# Designing a nanobody against a bacterial host attachment protein

The target is a host attachment protein from Gammaproteobacteria, possibly a single domain of it. The site lies where a helix runs beside a pair of strands, and it mixes charged and hydrophobic side chains. All structures and binding outcomes here come from computation, not measurement.

Target sequence: MPADCIIVADSARARFFLLRRPEYPELESGPDLMEWRDLVNPEAESHGAERWSEARAGANRGGNGGVHAYDDHRRSHLAMSEKRFARNIAQEAARLVREGGAREFVVVAQQRTLGLLREALGAVLDGQVRIRQLAKDLSRLEPRQIHAHLARERLVPRRRPPRGALH

Starting nanobody: QVQLQESGGGLVQPGGSLRLSCAASGFTSSISAERWYRQAPGEEREFVAFILVPVGITNYADSVKGRFTISRDNGKNTLYLQMNSLKPEDTAVYFCVADTRSGSSSWGQGTQVTVSS

Computed backbone of the complex, before any changes:
Amino acid sequence: MPADCIIVADSARARFFLLRRPEYPELESGPDLMEWRDLVNPEAESHGAERWSEARAGANRGGNGGVHAYDDHRRSHLAMSEKRFARNIAQEAARLVREGGAREFVVVAQQRTLGLLREALGAVLDGQVRIRQLAKDLSRLEPRQIHAHLARERLVPRRRPPRGALH
Amino acid sequence: QVQLQESGGGLVQPGGSLRLSCAASGFTSSISAERWYRQAPGEEREFVAFILVPVGITNYADSVKGRFTISRDNGKNTLYLQMNSLKPEDTAVYFCVADTRSGSSSWGQGTQVTVSS
């Protein structure tokens, strides 16, 4: 089943793809997975700054349980950052529905990020939009590698060489 | 930074045609999608048409389907809106919008289209 949009994400980055079918399959390879949007979590850089600030706060070694308090604060900041990013991704998806006409999504992320994305997408997309999932972290792969994973899971058609080129 | 300049607006009779242009300059290689919006006096801004760059996949508001065509000359970084069978309710200021691959947006200043007999 072809999808209107494929979203491959982790906590720092979301890559939006579409599947472009060849116009002349006897002359062109395809379909091709083509990236057209690459969102970066704006808090990814501040994660480093927050980590440094919290490390200095956690390095206040006078406090009993200070190491645990530092870890809890860091986990809380990271969790909120990831949730906000999932909401941003969902807003971009909602815009693509309203303006781009998208009605089907394939969402790819490791299980934790996928849960955040499902919640965020459910809050902003209507029930007519279909969402299929793949619980894998493919965020750093090249488009051909991502395509192969999706095709193995039967989420998109397999890429094929041009038939006429074999002459 | 992407800068946009619309042109081609004007006064036209019902049933007539008009072609809007939107020239992009600056970091135009970053453009991944473009849109047309319109706003009539006293109304909210409304979506008109969408195009993915450079692939050319398009979408339209229901009110303009079959009458308006969005297109792009990628070599000139120029977006077009061909408006046919114009109606008085198409009267509005028309804005082009460019979205970058990173998700930021740039807006033009708008061009007035008036459909009146």

Numbering is sequential along each chain rather than by an antibody scheme. Edits are always to the binder, and each variant is built on and compared with the best design so far, the incumbent.

At the start, binder Ser32 and the CDR3 backbone hydrogen-bond to the target strand spanning Trp36 to Asp38. Binder Arg35, Tyr37, Phe47, Phe50 and Asn59 gather around Glu99 on the target helix.

1. Ile57 to Trp and Thr58 to Ser in CDR2, with Ser102 to Gln in CDR3, increase predicted affinity. Ile57 only grazed target Leu18, whereas tryptophan lies against target Asp4, Leu96 and Ala102. Position 58 makes no lasting contact and 102 stays peripheral, so the large ring reaching a mostly hydrophobic patch is the likeliest cause. All three edits carry forward.

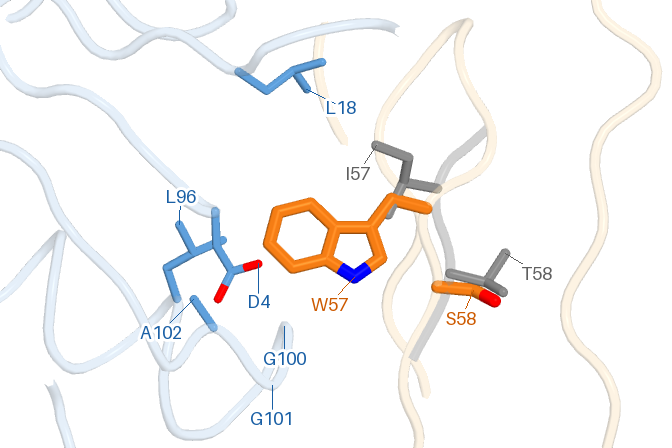
Ile57 to Trp and Thr58 to Ser near target Leu18, Leu96 and Ala102, with old side chains gray, new ones orange and target residues blue. Dashes in these pictures mark polar contacts in a single prediction; the discussion ignores those that don't recur across predictions.

2. With Leu52 to Ile in CDR2 and Asp99 to Gln in CDR3, the variant is expected to be a stronger binder. Isoleucine keeps leucine's contacts with target Leu18 and Trp36, while glutamine gives up a salt bridge to target Arg95. Binder Trp57 now reaches Leu18, and a backbone hydrogen bond to target Arg37 shifts from binder Thr100 to Gln102. These contacts do not clearly explain the gain. This becomes the incumbent.

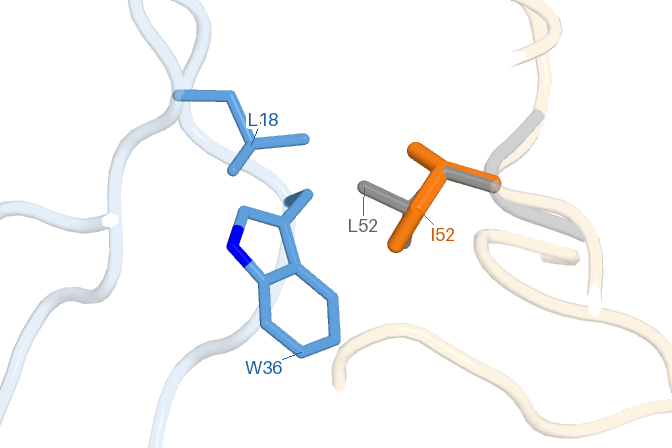
Leu52 to Ile beside target Leu18 and Trp36.

3. Phe50 to Leu, Gln99 to Lys and Arg101 to Met sharply decrease predicted affinity, and no reliable pose emerges. In CDR2, Phe50 covered target Leu96, Glu99 and Gly100, while Arg101 in CDR3 lay against target Trp36. Leucine offers less surface, and lysine may be repelled by target Arg37 and Arg95.

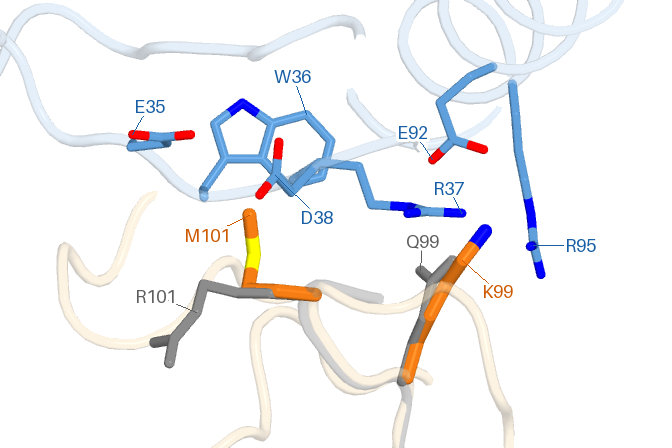
Arg101 to Met and Gln99 to Lys, overlaid on the incumbent's pose near target Trp36, Arg37 and Arg95.

4. Ser32 to Asp, Phe50 to Leu and Asn59 to Arg give a much poorer predicted binder that cannot be placed confidently. Ser32 in CDR1 hydrogen-bonded to the backbone of target Trp36, and Asn59 in CDR2 to that of target Glu99. Such bonds depend on side-chain length, so either edit could hurt, as could losing the phenyl ring.

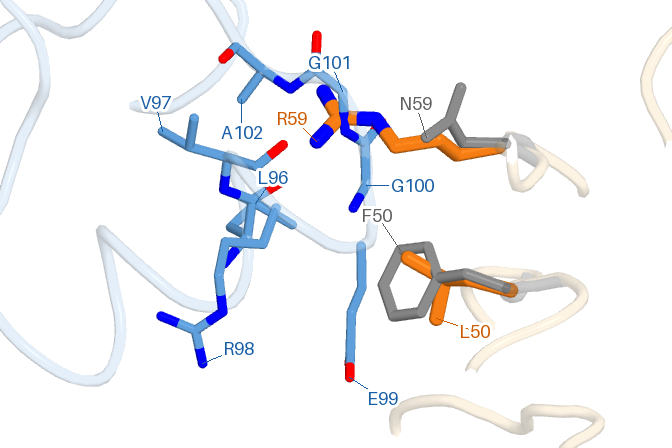
Asn59 to Arg and Phe50 to Leu, overlaid on the incumbent's pose near target Leu96, Glu99 and Gly100.

5. Arg35 to Phe in CDR1, Ile52 to Phe and Asn59 to Tyr are predicted to impair binding severely. The binding geometry becomes uncertain. Phenylalanine cannot replace Arg35's salt bridge to target Glu99, and the other rings may crowd places where Ile52 met target Trp36 and Asn59 met the helix.

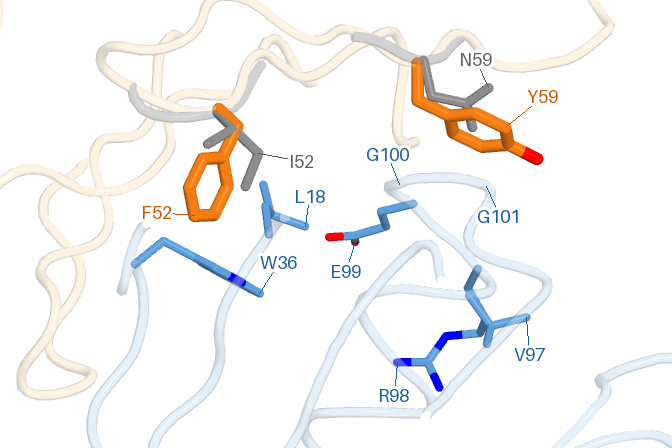
Asn59 to Tyr and Ile52 to Phe, overlaid on the incumbent's pose near target Leu18, Trp36 and Glu99.

6. After Ser32 to Val, Arg35 to Lys and Val55 to Thr, predicted affinity falls steeply, with no dependable pose. Valine lacks the hydroxyl that bonded to target Trp36. Lysine keeps the charge facing target Glu99 but changes its reach, and threonine adds polarity where Val55 in CDR2 touched target Arg20 and Met34. Any of these might matter.

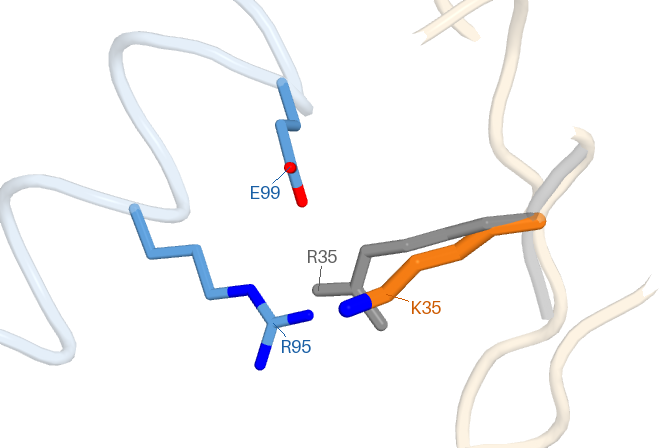
Arg35 to Lys, overlaid on the incumbent's pose near target Arg95 and Glu99.

7. The variant with Ser32 to Thr, Phe50 to Trp and Gly103 to Ala is expected to be a far weaker binder. Its placement is unresolved. Each edit adds bulk: at 32 against target Trp36, at 50 against the helix, and at 103 in CDR3, where glycine skimmed target Arg37. Crowding is a plausible cause.

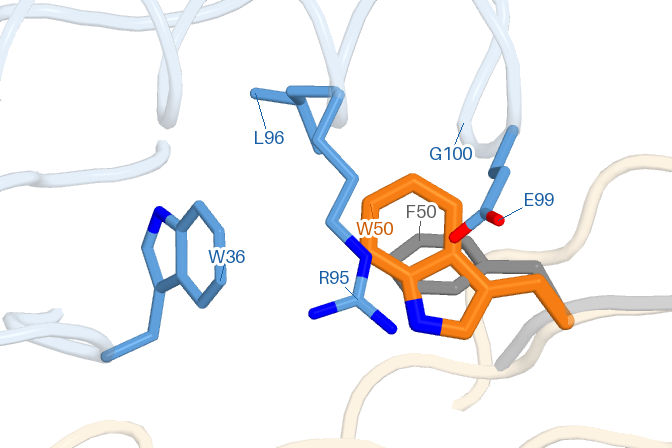
Phe50 to Trp, overlaid on the incumbent's pose near target Leu96, Glu99 and Gly100.

8. Phe50 to Tyr, Ile52 to Leu and Trp57 to Leu greatly decrease predicted affinity and leave no trustworthy pose. Leucine worked at 52 in earlier designs, so suspicion falls on the others. Tyrosine adds a hydroxyl near the target helix, and Leu57 probably cannot span target Leu18, Leu96 and Ala102 as tryptophan did.

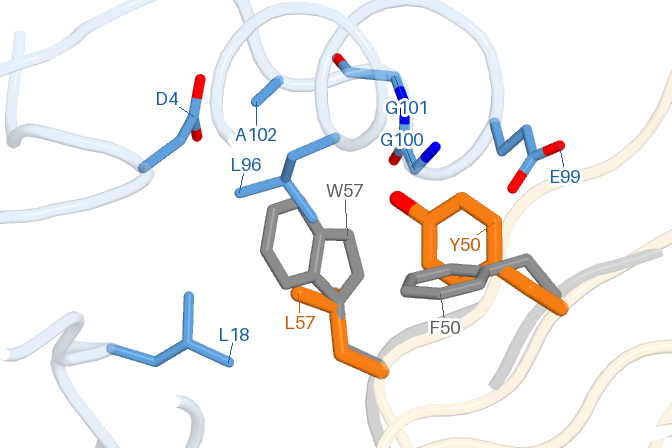
Trp57 to Leu and Phe50 to Tyr, overlaid on the incumbent's pose near target Leu18, Leu96 and Glu99.

9. Trp57 to Thr, Gln99 to Asp and Gln102 to Ser make a much poorer predicted binder. Asp99 regains its salt bridge to target Arg95, but Thr57 merely brushes target Leu18, and binder positions 101 and 102 lose backbone hydrogen bonds to target Arg37. The restored charge pair apparently cannot offset the uncovered patch and looser loop.

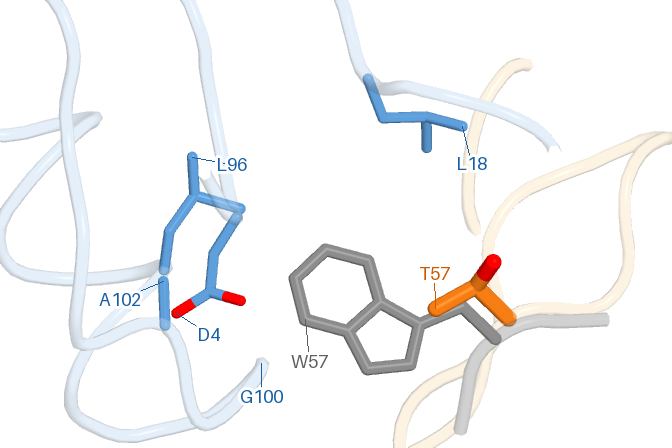
Trp57 to Thr near target Leu18, Leu96 and Ala102.

10. Val53 to Ser and Val55 to Leu in CDR2, with Ser105 to Asp in CDR3, are predicted to improve binding. Position 53 stays clear of the target. Leu55 adds target Leu18 to valine's contacts with Arg20 and Met34, and Asp105 forms a salt bridge to target Arg95 where serine had no steady partner. Binder Trp57 also trades target Asp4 for Gly100. Longer hydrophobic reach and charge pairing may both help, and all three edits join the incumbent.

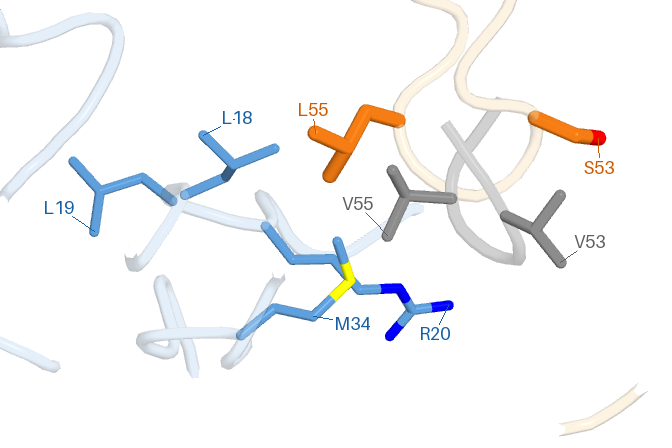
Val55 to Leu and Val53 to Ser, shown with target Leu18, Arg20 and Met34.

11. With Phe50 to Ile, Gln99 to Ile and Gly103 to Arg, predicted affinity drops sharply and no convincing pose remains. In the incumbent, Gln99 hydrogen-bonds to target Glu92, and Gly103's backbone to target Arg37. Isoleucine cannot make the former bond, arginine may repel Arg37, and the ring at 50 is gone.

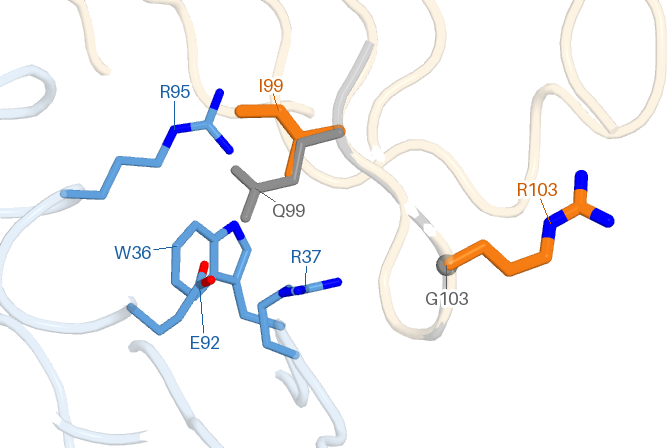
Gln99 to Ile and Gly103 to Arg, overlaid on the incumbent's pose near target Arg37, Glu92 and Arg95.

12. Phe50 to Thr, Leu55 to Ile and Gln102 to Lys yield a poorer predicted binder. Thr50 hardly reaches target Glu99, Ile55 loses target Met34, and Lys102 touches target Asp38 without glutamine's hydrogen bond. Binder Trp57 also slips off target Leu18 and Leu96, which suggests that its CDR2 neighbors help seat it.

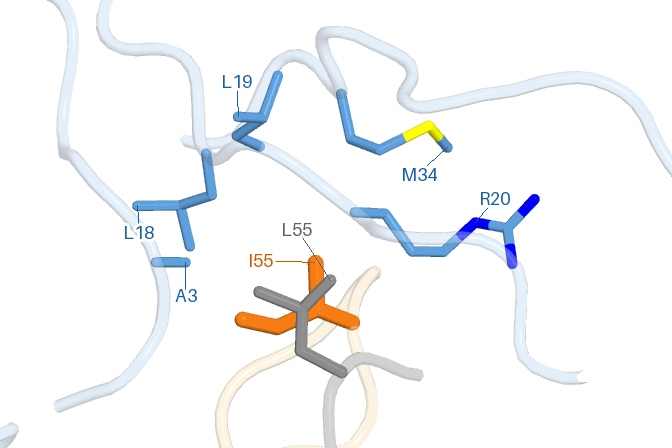
Leu55 to Ile near target Leu18, Arg20 and Met34.

13. Ala33 to Tyr in CDR1, Leu55 to Ile and Asn59 to Ile are predicted to impair binding heavily. The complex has no well-defined pose. Ala33 sat just at the edge of target Trp36, where tyrosine may not fit, and Ile59 cannot hydrogen-bond to target Glu99. Ile55 allowed a pose in variant 12, so it is the weaker suspect.

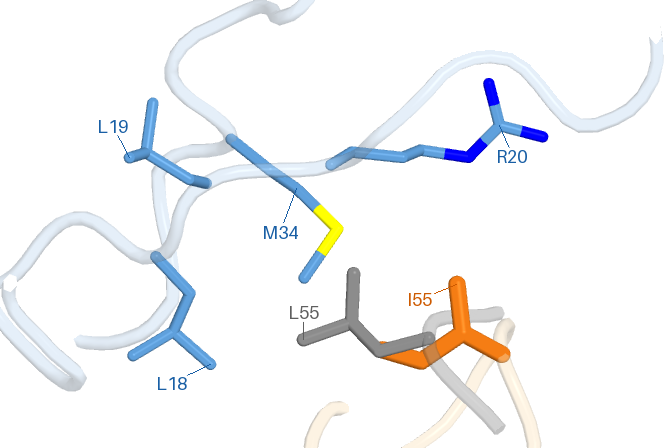
Leu55 to Ile, overlaid on the incumbent's pose near target Leu18, Arg20 and Met34.

14. Trp57 to Lys, Gln99 to Arg and Gly103 to Leu produce what is expected to be a much weaker binder. Lys57 abandons nearly all of tryptophan's patch. Arg99 pairs with target Glu92 but sits near the like charges of target Arg37 and Arg95. Leu103 reaches target Leu39 and Asn88 while losing its backbone bond to Arg37. The new contacts seem too little compensation.

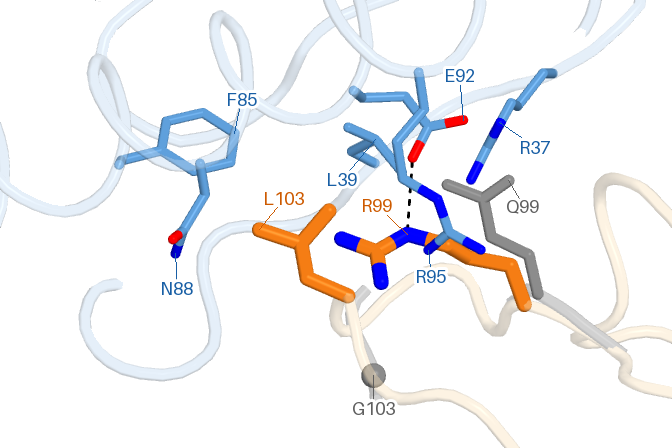
Gln99 to Arg and Gly103 to Leu near target Arg37, Leu39, Glu92 and Arg95, with the old binder overlaid on the new pose.

15. Ser32 to Trp and Asn59 to Tyr decrease predicted affinity by a wide margin, leaving the pose in doubt. Both replace small polar groups that bonded to the target backbone, at Trp36 and Glu99 respectively. Large rings probably cannot approach in the same way.

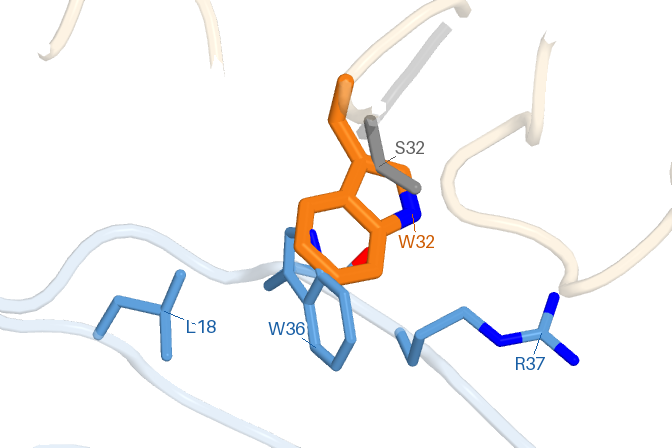
Ser32 to Trp, overlaid on the incumbent's pose near target Trp36 and Arg37.

16. Ser32 to Arg, Ile52 to Leu and Asn59 to Gly give a far poorer predicted binder with no credible pose. Arginine may be too long for serine's place against target Trp36, and glycine removes the amide that bonded to target Glu99. Leu52 was tolerated earlier and seems less likely to be responsible.

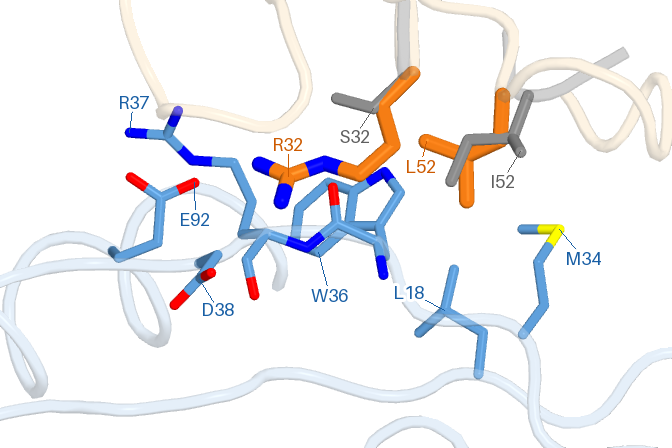
Ser32 to Arg and Ile52 to Leu, overlaid on the incumbent's pose near target Leu18, Trp36 and Arg37.

The best design is variant 10, which also carries the edits of variants 1 and 2. It is expected to be a far stronger binder than the start, and its interface is modelled with confidence.

Final nanobody: QVQLQESGGGLVQPGGSLRLSCAASGFTSSISAERWYRQAPGEEREFVAFIISPLGWSNYADSVKGRFTISRDNGKNTLYLQMNSLKPEDTAVYFCVAQTRQGSDSWGQGTQVTVSS

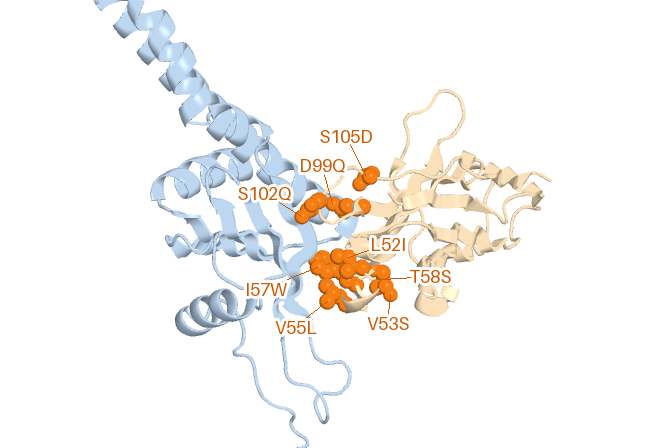
The final complex, with the target pale blue, the binder pale orange and side chains that differ from the start as orange spheres.

Because edits came in groups, the preferences at single positions are inferences. The predictions favor a hydrophobic CDR2: Trp57 over target Leu18, Leu96, Gly100 and Ala102, Phe50 against the helix, Ile52 on target Trp36, and Leu55 reaching target Leu18 and Met34. Around target Glu99, they favor binder Arg35 for a salt bridge, with Tyr37 and Phe47 alongside.

They also favor small polar side chains, Ser32 and Asn59, for bonding to the target backbone. In CDR3, binder residues 100 to 103 hydrogen-bond along target Arg37 and Asp38, neutral Gln99 meets target Glu92, and acidic Asp105 pairs with target Arg95.

The changes to avoid are replacing Ser32, Phe50, Trp57 or Asn59, removing Arg35, enlarging Gly103, and putting positive charge at binder position 99 beside the target's arginines. Every variant that included one of these is a poorer predicted binder than its incumbent.